The target is a VOC domain-containing protein from Actinomycetes, and the starting design is a helical minibinder of 65 residues. All the structures and binding outcomes described here come from computation, and none has been measured.

Target sequence: MSDEAPSYLGLAPYLYYTDATEAVEWLTRVFGFREKVRYVDAAGEVFQATVLAGTAEIQLTAVDEGYWEAKGVDGPVGQLNVVYVDDVDTQYERVKEAVGETVEVTTPQDQPYGARLFTVQDIGGNSWAFWQRVSDTVDLPVGWQEIRAEDDS

Starting binder sequence: SIFDPEFKVHASMREARYALPNVKSMSPGERQAAYKKFRAIFREEIKDEDNFQLADKILKIFLKV

This is the structural model for those sequences.
Amino acid sequence: MSDEAPSYLGLAPYLYYTDATEAVEWLTRVFGFREKVRYVDAAGEVFQATVLAGTAEIQLTAVDEGYWEAKGVDGPVGQLNVVYVDDVDTQYERVKEAVGETVEVTTPQDQPYGARLFTVQDIGGNSWAFWQRVSDTVDLPVGWQEIRAEDDS
Amino acid sequence: SIFDPEFKVHASMREARYALPNVKSMSPGERQAAYKKFRAIFREEIKDEDNFQLADKILKIFLKV
């Protein structure tokens, strides 16, 4: 009898917006994510939707304005999402053209940990970092170590 | 299709919002009556106790009760 562990098939974060219809439009237009499915209520407003960042599924859910207060937090609290891309400068130009000055968008910069990235805030209080590996070098503080798991080659 | 574990909280609260007039136009007595009515509806719709308590809090915030 085998006690094999199950295989993981994916991970999908949930993001919360008070206007999920607007959030689907914004994420697909600004980031170029693809809409997979939406569920709409009787008034035709999006209640839940899935958008795709490459193969990654991101679940969008509409919440009441009081949701964060009921959870004991002050105002909308989102999360940082890192999206790995093969060309961060091209993604920056897409994002900047789409949003202009309506939201803060940082300029792509090389980081000491070998990434070139820029950040942008979405309409729900989430932070997004578009992240391109440009070096294998990581500058660490004196005495810090990088310890990698074994390769699966 | 993936359901948020809090799906019924948000669905019930959305239906309450659609059924109610602008809260600013309601007297304190009207707000309290609306609260009692929708809390009873939420009790029927939301079986999970933690989700019911969350919906109850959101309803109180919305109605300012």
């Amino acid at each position: 009898m085998s006690d094999e562990a199950p295989s993981y098939l994916g991970l999908a974060p949930y993001l919360y917006y008070t206007d999920a219809t607007e959030a689907v439009e914004w994420l697909t237009r600004v980031f170029g994510f693809r809409e997979k499915v939406r569920y709409v209520d009787a008034a035709g407003e999006v209640f839940q939707a899935t958008v795709l960042a490459g193969t990654a599924e991101i679940q969008l859910t509409a919440v009441d304005e009081g949701y964060w207060e009921a959870k004991g937090v002050d105002g909308p609290v989102g999360q940082l999402n890192v999206v790995y891309v093969d060309d961060v400068d091209t993604q920056y130009e897409r994002v900047k053209e789409a949003v202009g000055e309506t939201v803060e968008v940082t300029t792509p910069q090389d980081q000491p940990y070998g990434a070139r990235l820029f950040t942008v805030q979405d309409i729900g209080g989430n932070s997004w970092a578009f992240w391109q590996r440009v070096s294998d070098t990581v500058d660490l503080p004196v005495g810090w170590q990088e310890i990698r798991a074994e390769d699966d080659s | 299709s993936i359901f948020d574990p809090e799906f019924k909280v948000h669905a019930s609260m959305r239906e309450a919002r659609y059924a109610l007039p602008n809260v600013k136009s309601m007297s304190p007595g009207e707000r309290q009556a609306a609260y009692k009515k929708f809390r009873a509806i939420f009790r029927e719709e939301i079986k999970d106790e933690d989700n019911f308590q969350l919906a109850d809090k959101i309803l109180k915030i919305f109605l300012k009760v």

The binder meets the target with three segments. Its N-terminal loop runs along the target's strands, making backbone hydrogen bonds to Y14 and Q48, while binder E6 reaches target Y67 and K71. In helix 1, binder F7, H10 and R14 gather around target F47, and binder R14 and R17 form salt bridges with target D41 and D64, respectively. Helix 3 lays binder L54, K57, I58 and I61 against the short target helix around A70.

Each round mutates the best design so far, called the reference, and is compared with it.

Round 1 tries I2→K + D4→N, which may leave the binder about as potent as the reference. Binder I2 makes a backbone hydrogen bond to target Q48, whereas the lysine only grazes target Y14. The asparagine keeps the aspartate's contacts with Y14 and adds a hydrogen bond to target T61. Gains and losses may cancel, and the reference stays.

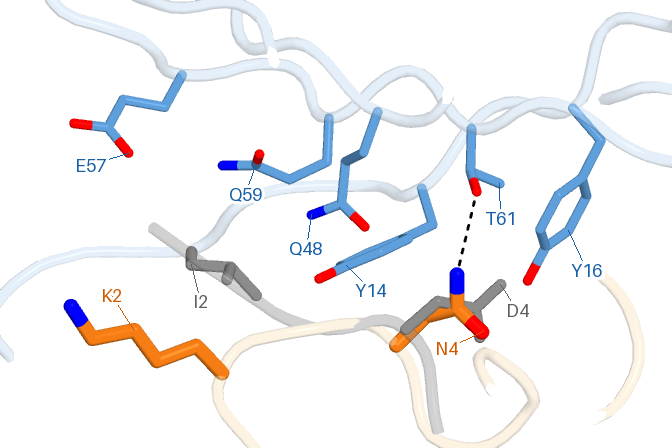
D4→N and I2→K near target Y14, Q48 and T61, with old side chains in gray, new ones in orange and target residues in blue. In every panel, a dashed line is a polar contact in that particular model; a bond that most other predictions lack is treated as absent in the text.

Round 2 tests H10→F, and predicted binding is essentially unchanged. The histidine, in helix 1, rests against target F47, V63 and Y67. Phenylalanine keeps these neighbors and also reaches target Y16 and T61. Nearby, binder D4 gains a hydrogen bond to target Y16, but binder F3 loses its backbone bond to target Y14. Broader nonpolar contact brings no evident benefit here, and the mutation is dropped.

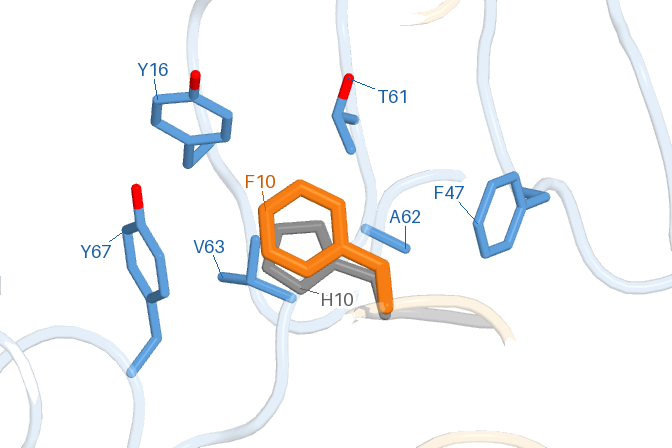
H10→F among target Y16, F47, T61, V63 and Y67.

In round 3, carrying S1→L + D4→T + M13→F, the binder is expected to bind much like the reference. Leucine extends the N-terminal contact from target Y39 to Q48, and phenylalanine sits against target D64 as the methionine does. Threonine still touches target Y14, but the backbone bonds to it from binder positions 3 and 4 disappear. Added bulk perhaps offsets those bonds; the reference stands.

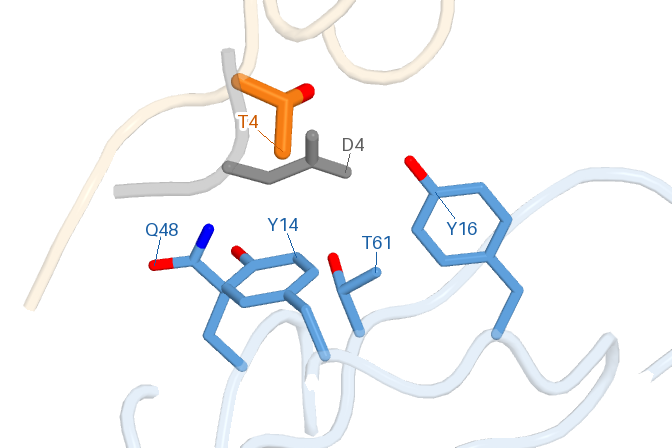
D4→T beside target Y14, Y16, Q48 and T61.

Round 4 brings F3→Y + E6→L + R17→H, which may render the binder far less potent. The variant cannot be placed reliably on the target, so only the old contacts offer clues. Binder F3 bonds through its backbone to target Y14, E6 engages target Y67 and K71, and R17 pairs with target D64. Leucine and a mostly neutral histidine would give up both salt bridges, a plausible cause, though the three mutations cannot be separated.

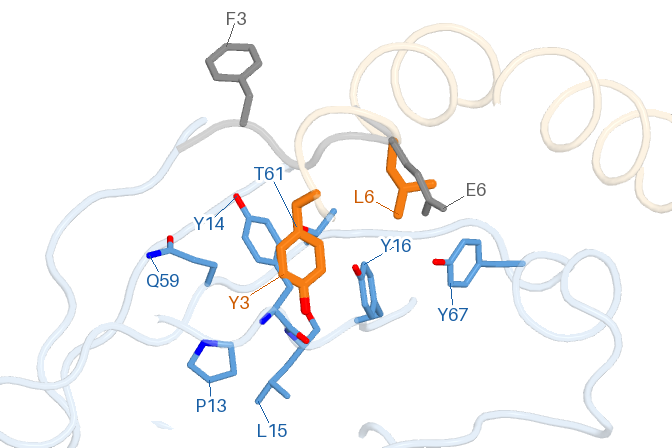
F3→Y and E6→L laid onto the reference pose, near target Y14, Y16 and Y67.

Round 5 makes H10→N, and modelled binding improves. Asparagine stays against target F47 and V63, lets go of Y67 and donates a hydrogen bond to the backbone of target D64. Further along the helix, binder R14 gains a bond to the backbone of target E45, and R17 a salt bridge with target E65, although binder I2 loses its bond to target Q48. Since phenylalanine's wider contact changes little, the inference is that this spot rewards a small, well-aimed polar group more than extra surface. This variant becomes the reference.

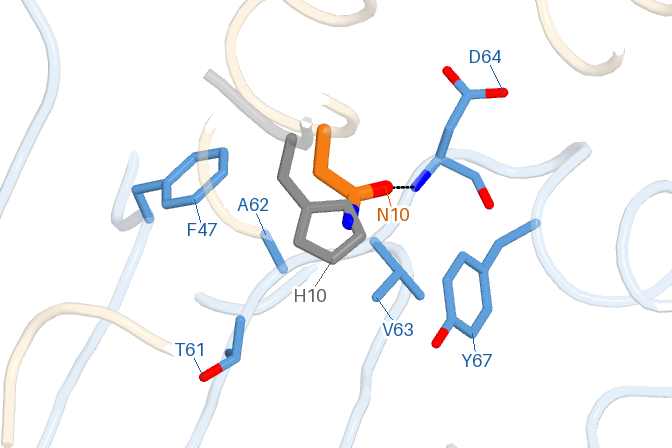
H10→N with target F47, V63, D64 and Y67.

With F3→E + D4→N + I58→L in round 6, the binder is predicted to bind better than the reference. Binder position 3 is at the fringe of the interface before and after, and position 4 remains against target Y14. In helix 3, leucine keeps the isoleucine's contacts with target D64, G66 and A70 but no longer touches Y67. These contacts do not explain the gain, and no one mutation can claim it. All three are carried forward.

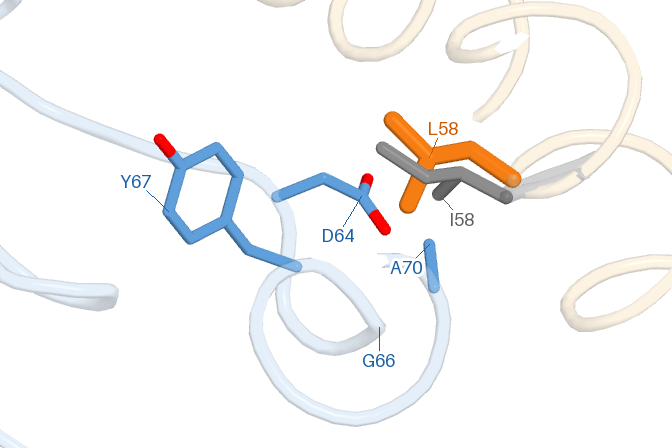
I58→L facing target D64, G66, Y67 and A70.

Round 7 tries R14→I + Y18→N + I61→Q, which may make the binder much less potent. No dependable complex emerges. In the reference, binder R14 and Y18 both engage target D41, while I61 lies against target E69 and A70. Isoleucine cannot form a salt bridge, asparagine is much shorter than tyrosine, and glutamine makes a nonpolar contact polar, so any of them could contribute.

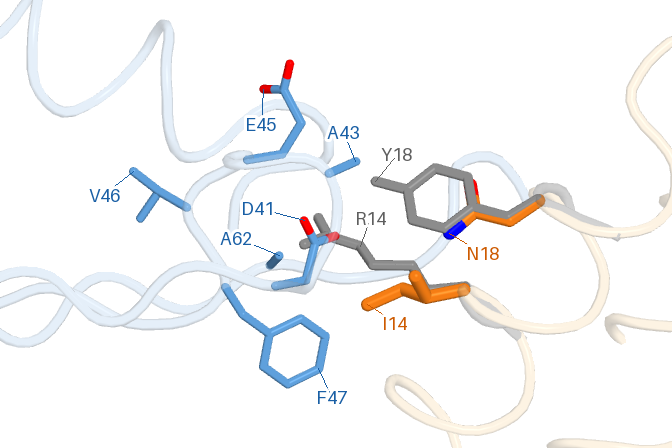
R14→I and Y18→N superimposed on the reference pose, near target D41, A43, V46 and F47.

Round 8 changes the N-terminus with S1→G + I2→P, and computed binding is improved. The serine has no lasting contact in the reference, whereas glycine makes a backbone hydrogen bond to target Y39. Proline keeps the backbone bond that position 2 now makes to target Y14, and rests against target Q59 instead of Q48. Binder N4 also gains a hydrogen bond to target Y16, and binder K57 one to the backbone of target A70. A flexible glycine next to a rigid proline may help the loop settle on the strands. The pair joins the reference.

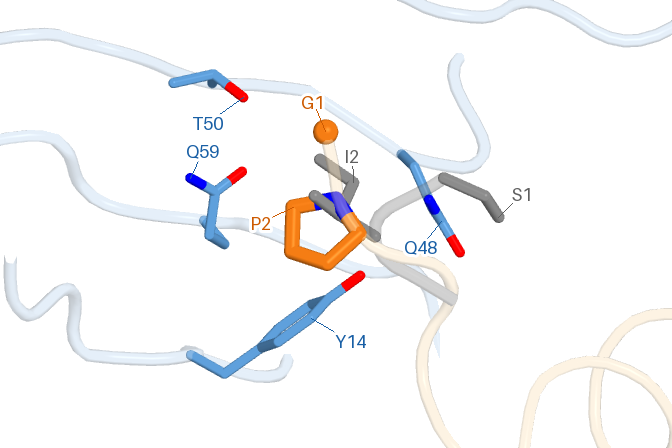
I2→P and S1→G near target Y14, Q48, T50 and Q59.

In round 9, carrying S25→K + G29→E + D48→S, the binder is expected to bind worse than the reference. These positions lie in the binder's connecting loops and helix 2, and none has a stable target contact before or after. Binder N4 loses its bond to target Y16, but the contacts do not show why. An indirect effect on the fold is possible, and the mutations are dropped.

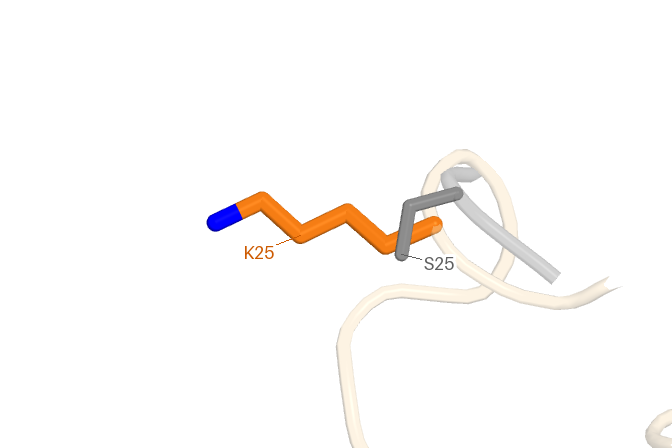
S25→K on the binder, with no target residue close enough to draw.

Round 10 applies N10→L + R14→Y + Y18→F, which may leave the binder far less potent. Its position on the target becomes uncertain. Each mutation removes a polar group in use: the amide that bonds to the backbone of target D64, the charge that pairs with target D41, and the hydroxyl that also bonds to D41. This acidic surface probably needs polar partners that hydrophobic bulk cannot replace.

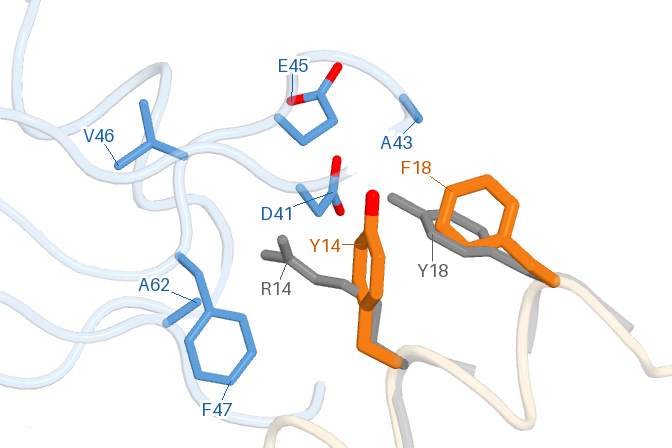
Y18→F and R14→Y laid onto the reference pose, near target D41, A43, E45 and F47.

Round 11 tests E6→K + N10→G, and predicted binding is severely impaired, with no trustworthy arrangement to inspect. Binder E6 hydrogen-bonds to target Y67 and pairs with target K71, so lysine would put like charges together. Glycine removes the side chain that reaches the backbone of target D64 and tends to destabilize helices. Either could account for the loss.

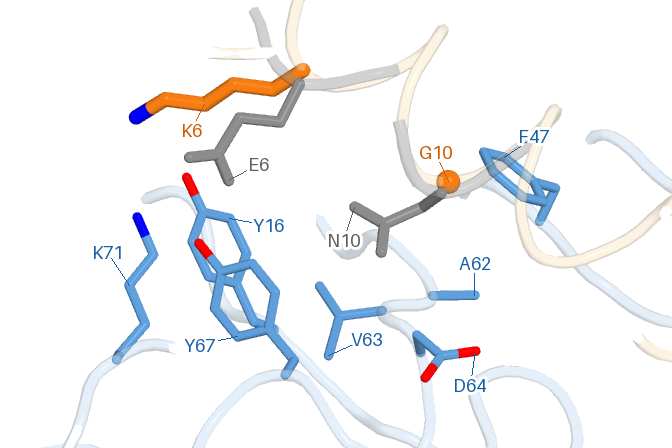
E6→K and N10→G overlaid on the reference pose, with target F47, D64, Y67 and K71.

Carrying R14→Q alone in round 12, the binder is modelled to bind far worse than the reference. The arginine forms a salt bridge with target D41, bonds to the backbone of target E45 and V46, and lies against F47. The shorter, neutral glutamine only brushes D41, F47 and A62. Its neighbors change too: binder Y18 loses its bond to target D41, and binder N10 switches from the backbone of target D64 to that of A62. This single mutation suggests that arginine anchors helix 1, and R14 stays.

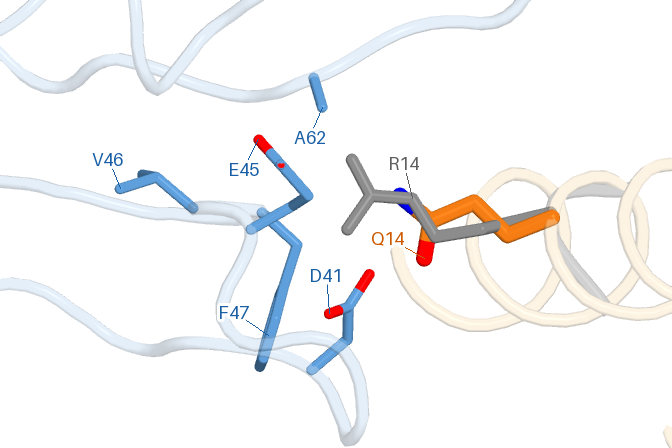
R14→Q with target D41, E45, V46, F47 and A62.

Round 13 combines E6→D + L54→E + I61→K, which may render the binder much less potent. The complex is too uncertain to show new contacts. Aspartate keeps the charge of binder E6 but may be too short for target Y67 and K71. The other mutations put charges where binder L54 touches target K71 and binder I61 touches target E69 and A70. Those charges look complementary, yet they do not rescue the variant, perhaps because nonpolar contact matters more there.

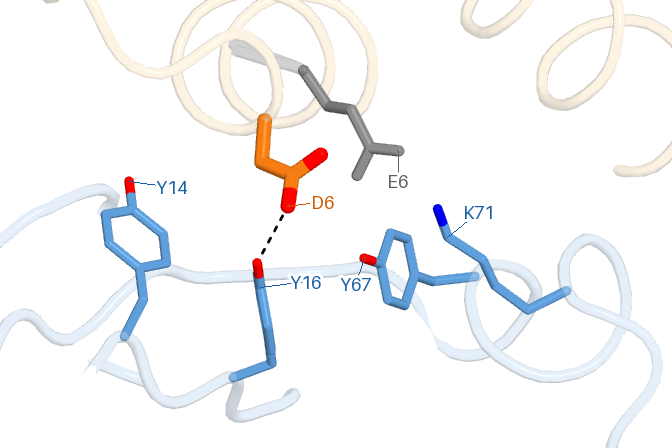
E6→D near target Y14, Y16, Y67 and K71.

Round 14 introduces E3→R + R14→K + L54→F, and expected binding is strongly impaired. Binder position 3 gains a backbone bond to target Y14, and phenylalanine spreads from target K71 to Y67 and A70. Lysine retains the salt bridge with target D41 and the contact with F47, but loses arginine's bonds to the backbone of target E45 and V46. Binder N4 and N10 also lose their bonds to target Y16 and D64. Positive charge alone may be insufficient at position 14, though lysine is not tested by itself.

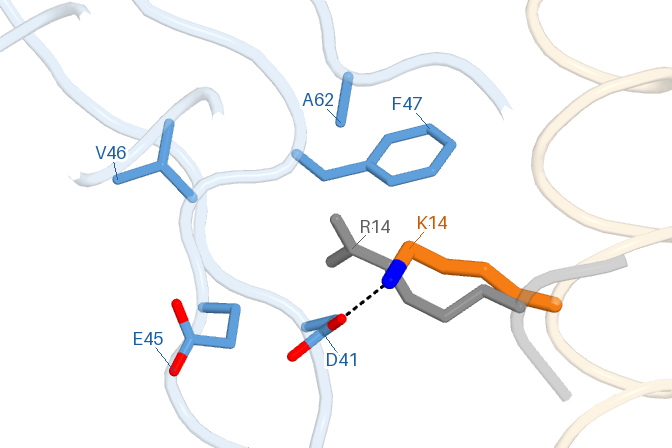
R14→K beside target D41, E45, V46 and F47.

With P2→E + L58→W in round 15, the binder is predicted to bind far worse than the reference and finds no convincing placement. Glutamate removes the rigid ring that rests against target Q59. Tryptophan is much larger than the leucine lying against target D64, G66 and A70. A looser loop, a crowded helix or both could be responsible.

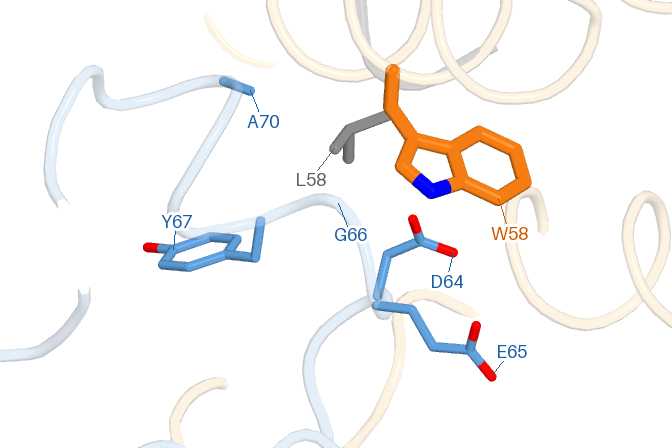
L58→W laid onto the reference pose, with target D64, G66, Y67 and A70.

Round 16 makes E3→S + K57→L + L58→V, which may leave the binder far less potent. Again the modelled complex is unreliable. Binder E3 has little target contact to lose. Leucine, however, cannot make the side-chain hydrogen bond that binder K57 can offer the backbone of target A70, and valine may fall short of the surface that L58 covers. The individual effects remain unresolved.

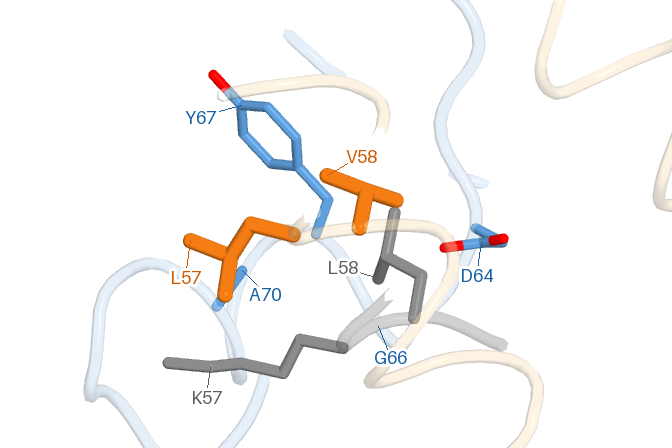
K57→L and L58→V near target D64, G66, Y67 and A70.

Round 17 tries E3→F + A11→P + R14→K, and computed binding is greatly impaired, with no well-defined complex. Phenylalanine restores the starting residue at a marginal position. Proline replaces an alanine that touches target F47 and is likely to distort helix 1, while lysine lacks arginine's several hydrogen-bonding nitrogens. The helix mutations are the likelier causes.

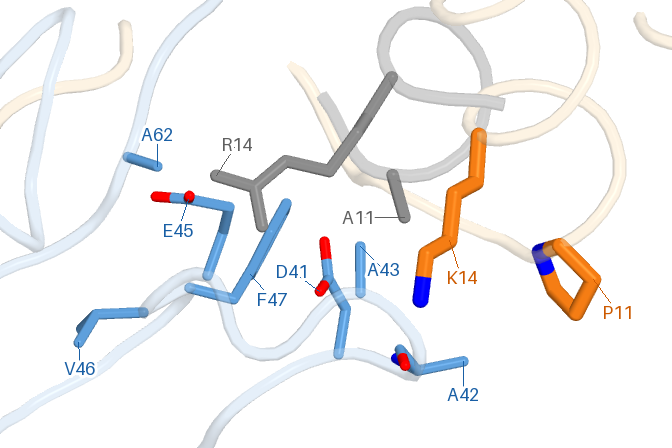
R14→K and A11→P superimposed on the reference pose, near target D41, E45, V46 and F47.

Carrying L58→F in round 18, the binder is expected to bind much worse than the reference. The ring still touches target D64 and G66 but trades A70 for Y67, and binder K57 loses its bond to the backbone of target A70. The larger, flat side chain probably disturbs how helix 3 sits, which would also fit the result with tryptophan. Leucine stays.

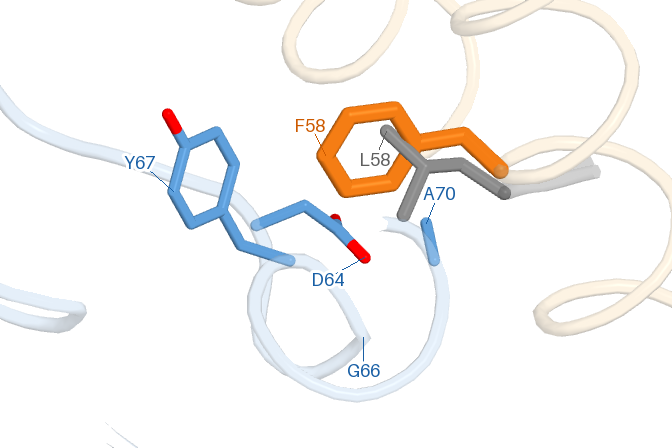
L58→F against target D64, G66, Y67 and A70.

The best design overall is the reference from round 8, carrying S1→G + I2→P + F3→E + D4→N + H10→N + I58→L. It is predicted to bind far better than the starting design, and its interface is modelled with confidence.

Final binder sequence: GPENPEFKVNASMREARYALPNVKSMSPGERQAAYKKFRAIFREEIKDEDNFQLADKLLKIFLKV

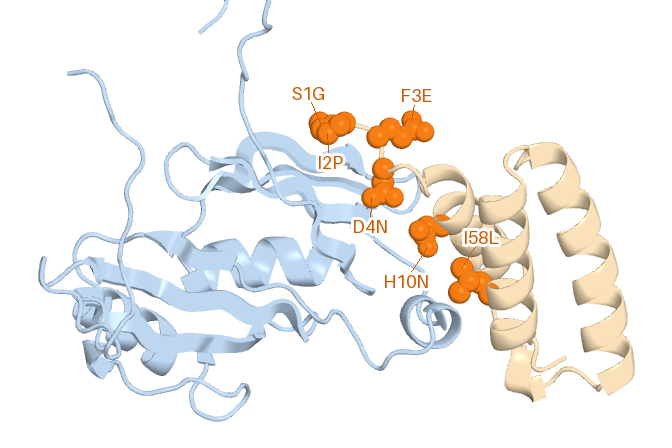
The final complex, with the target in pale blue, the binder in pale orange and side chains that differ from the start as orange spheres.

For this target, the predictions favor polar groups of the right reach around a modest nonpolar patch. The clearest preferences rest on single mutations: arginine at binder position 14 for target D41 and the backbone of E45 and V46, asparagine at 10 for the backbone of target D64, and leucine over phenylalanine at 58 against target G66 and A70.

With less certainty, since the evidence comes from combined mutations or contacts alone, they favor binder G1, P2 and N4 along the target's strands, and F7 and A11 against target F47. They also favor keeping binder E6 for target Y67 and K71, R17 for target D64 and E65, Y18 for target D41, and K57 for the backbone of target A70, with aliphatic side chains at binder positions 54 and 61. The changes to avoid are stripping or shortening those polar side chains, putting proline or glycine into helix 1, and placing an aromatic ring at binder position 58. Extra contact area does not by itself bring better predicted binding.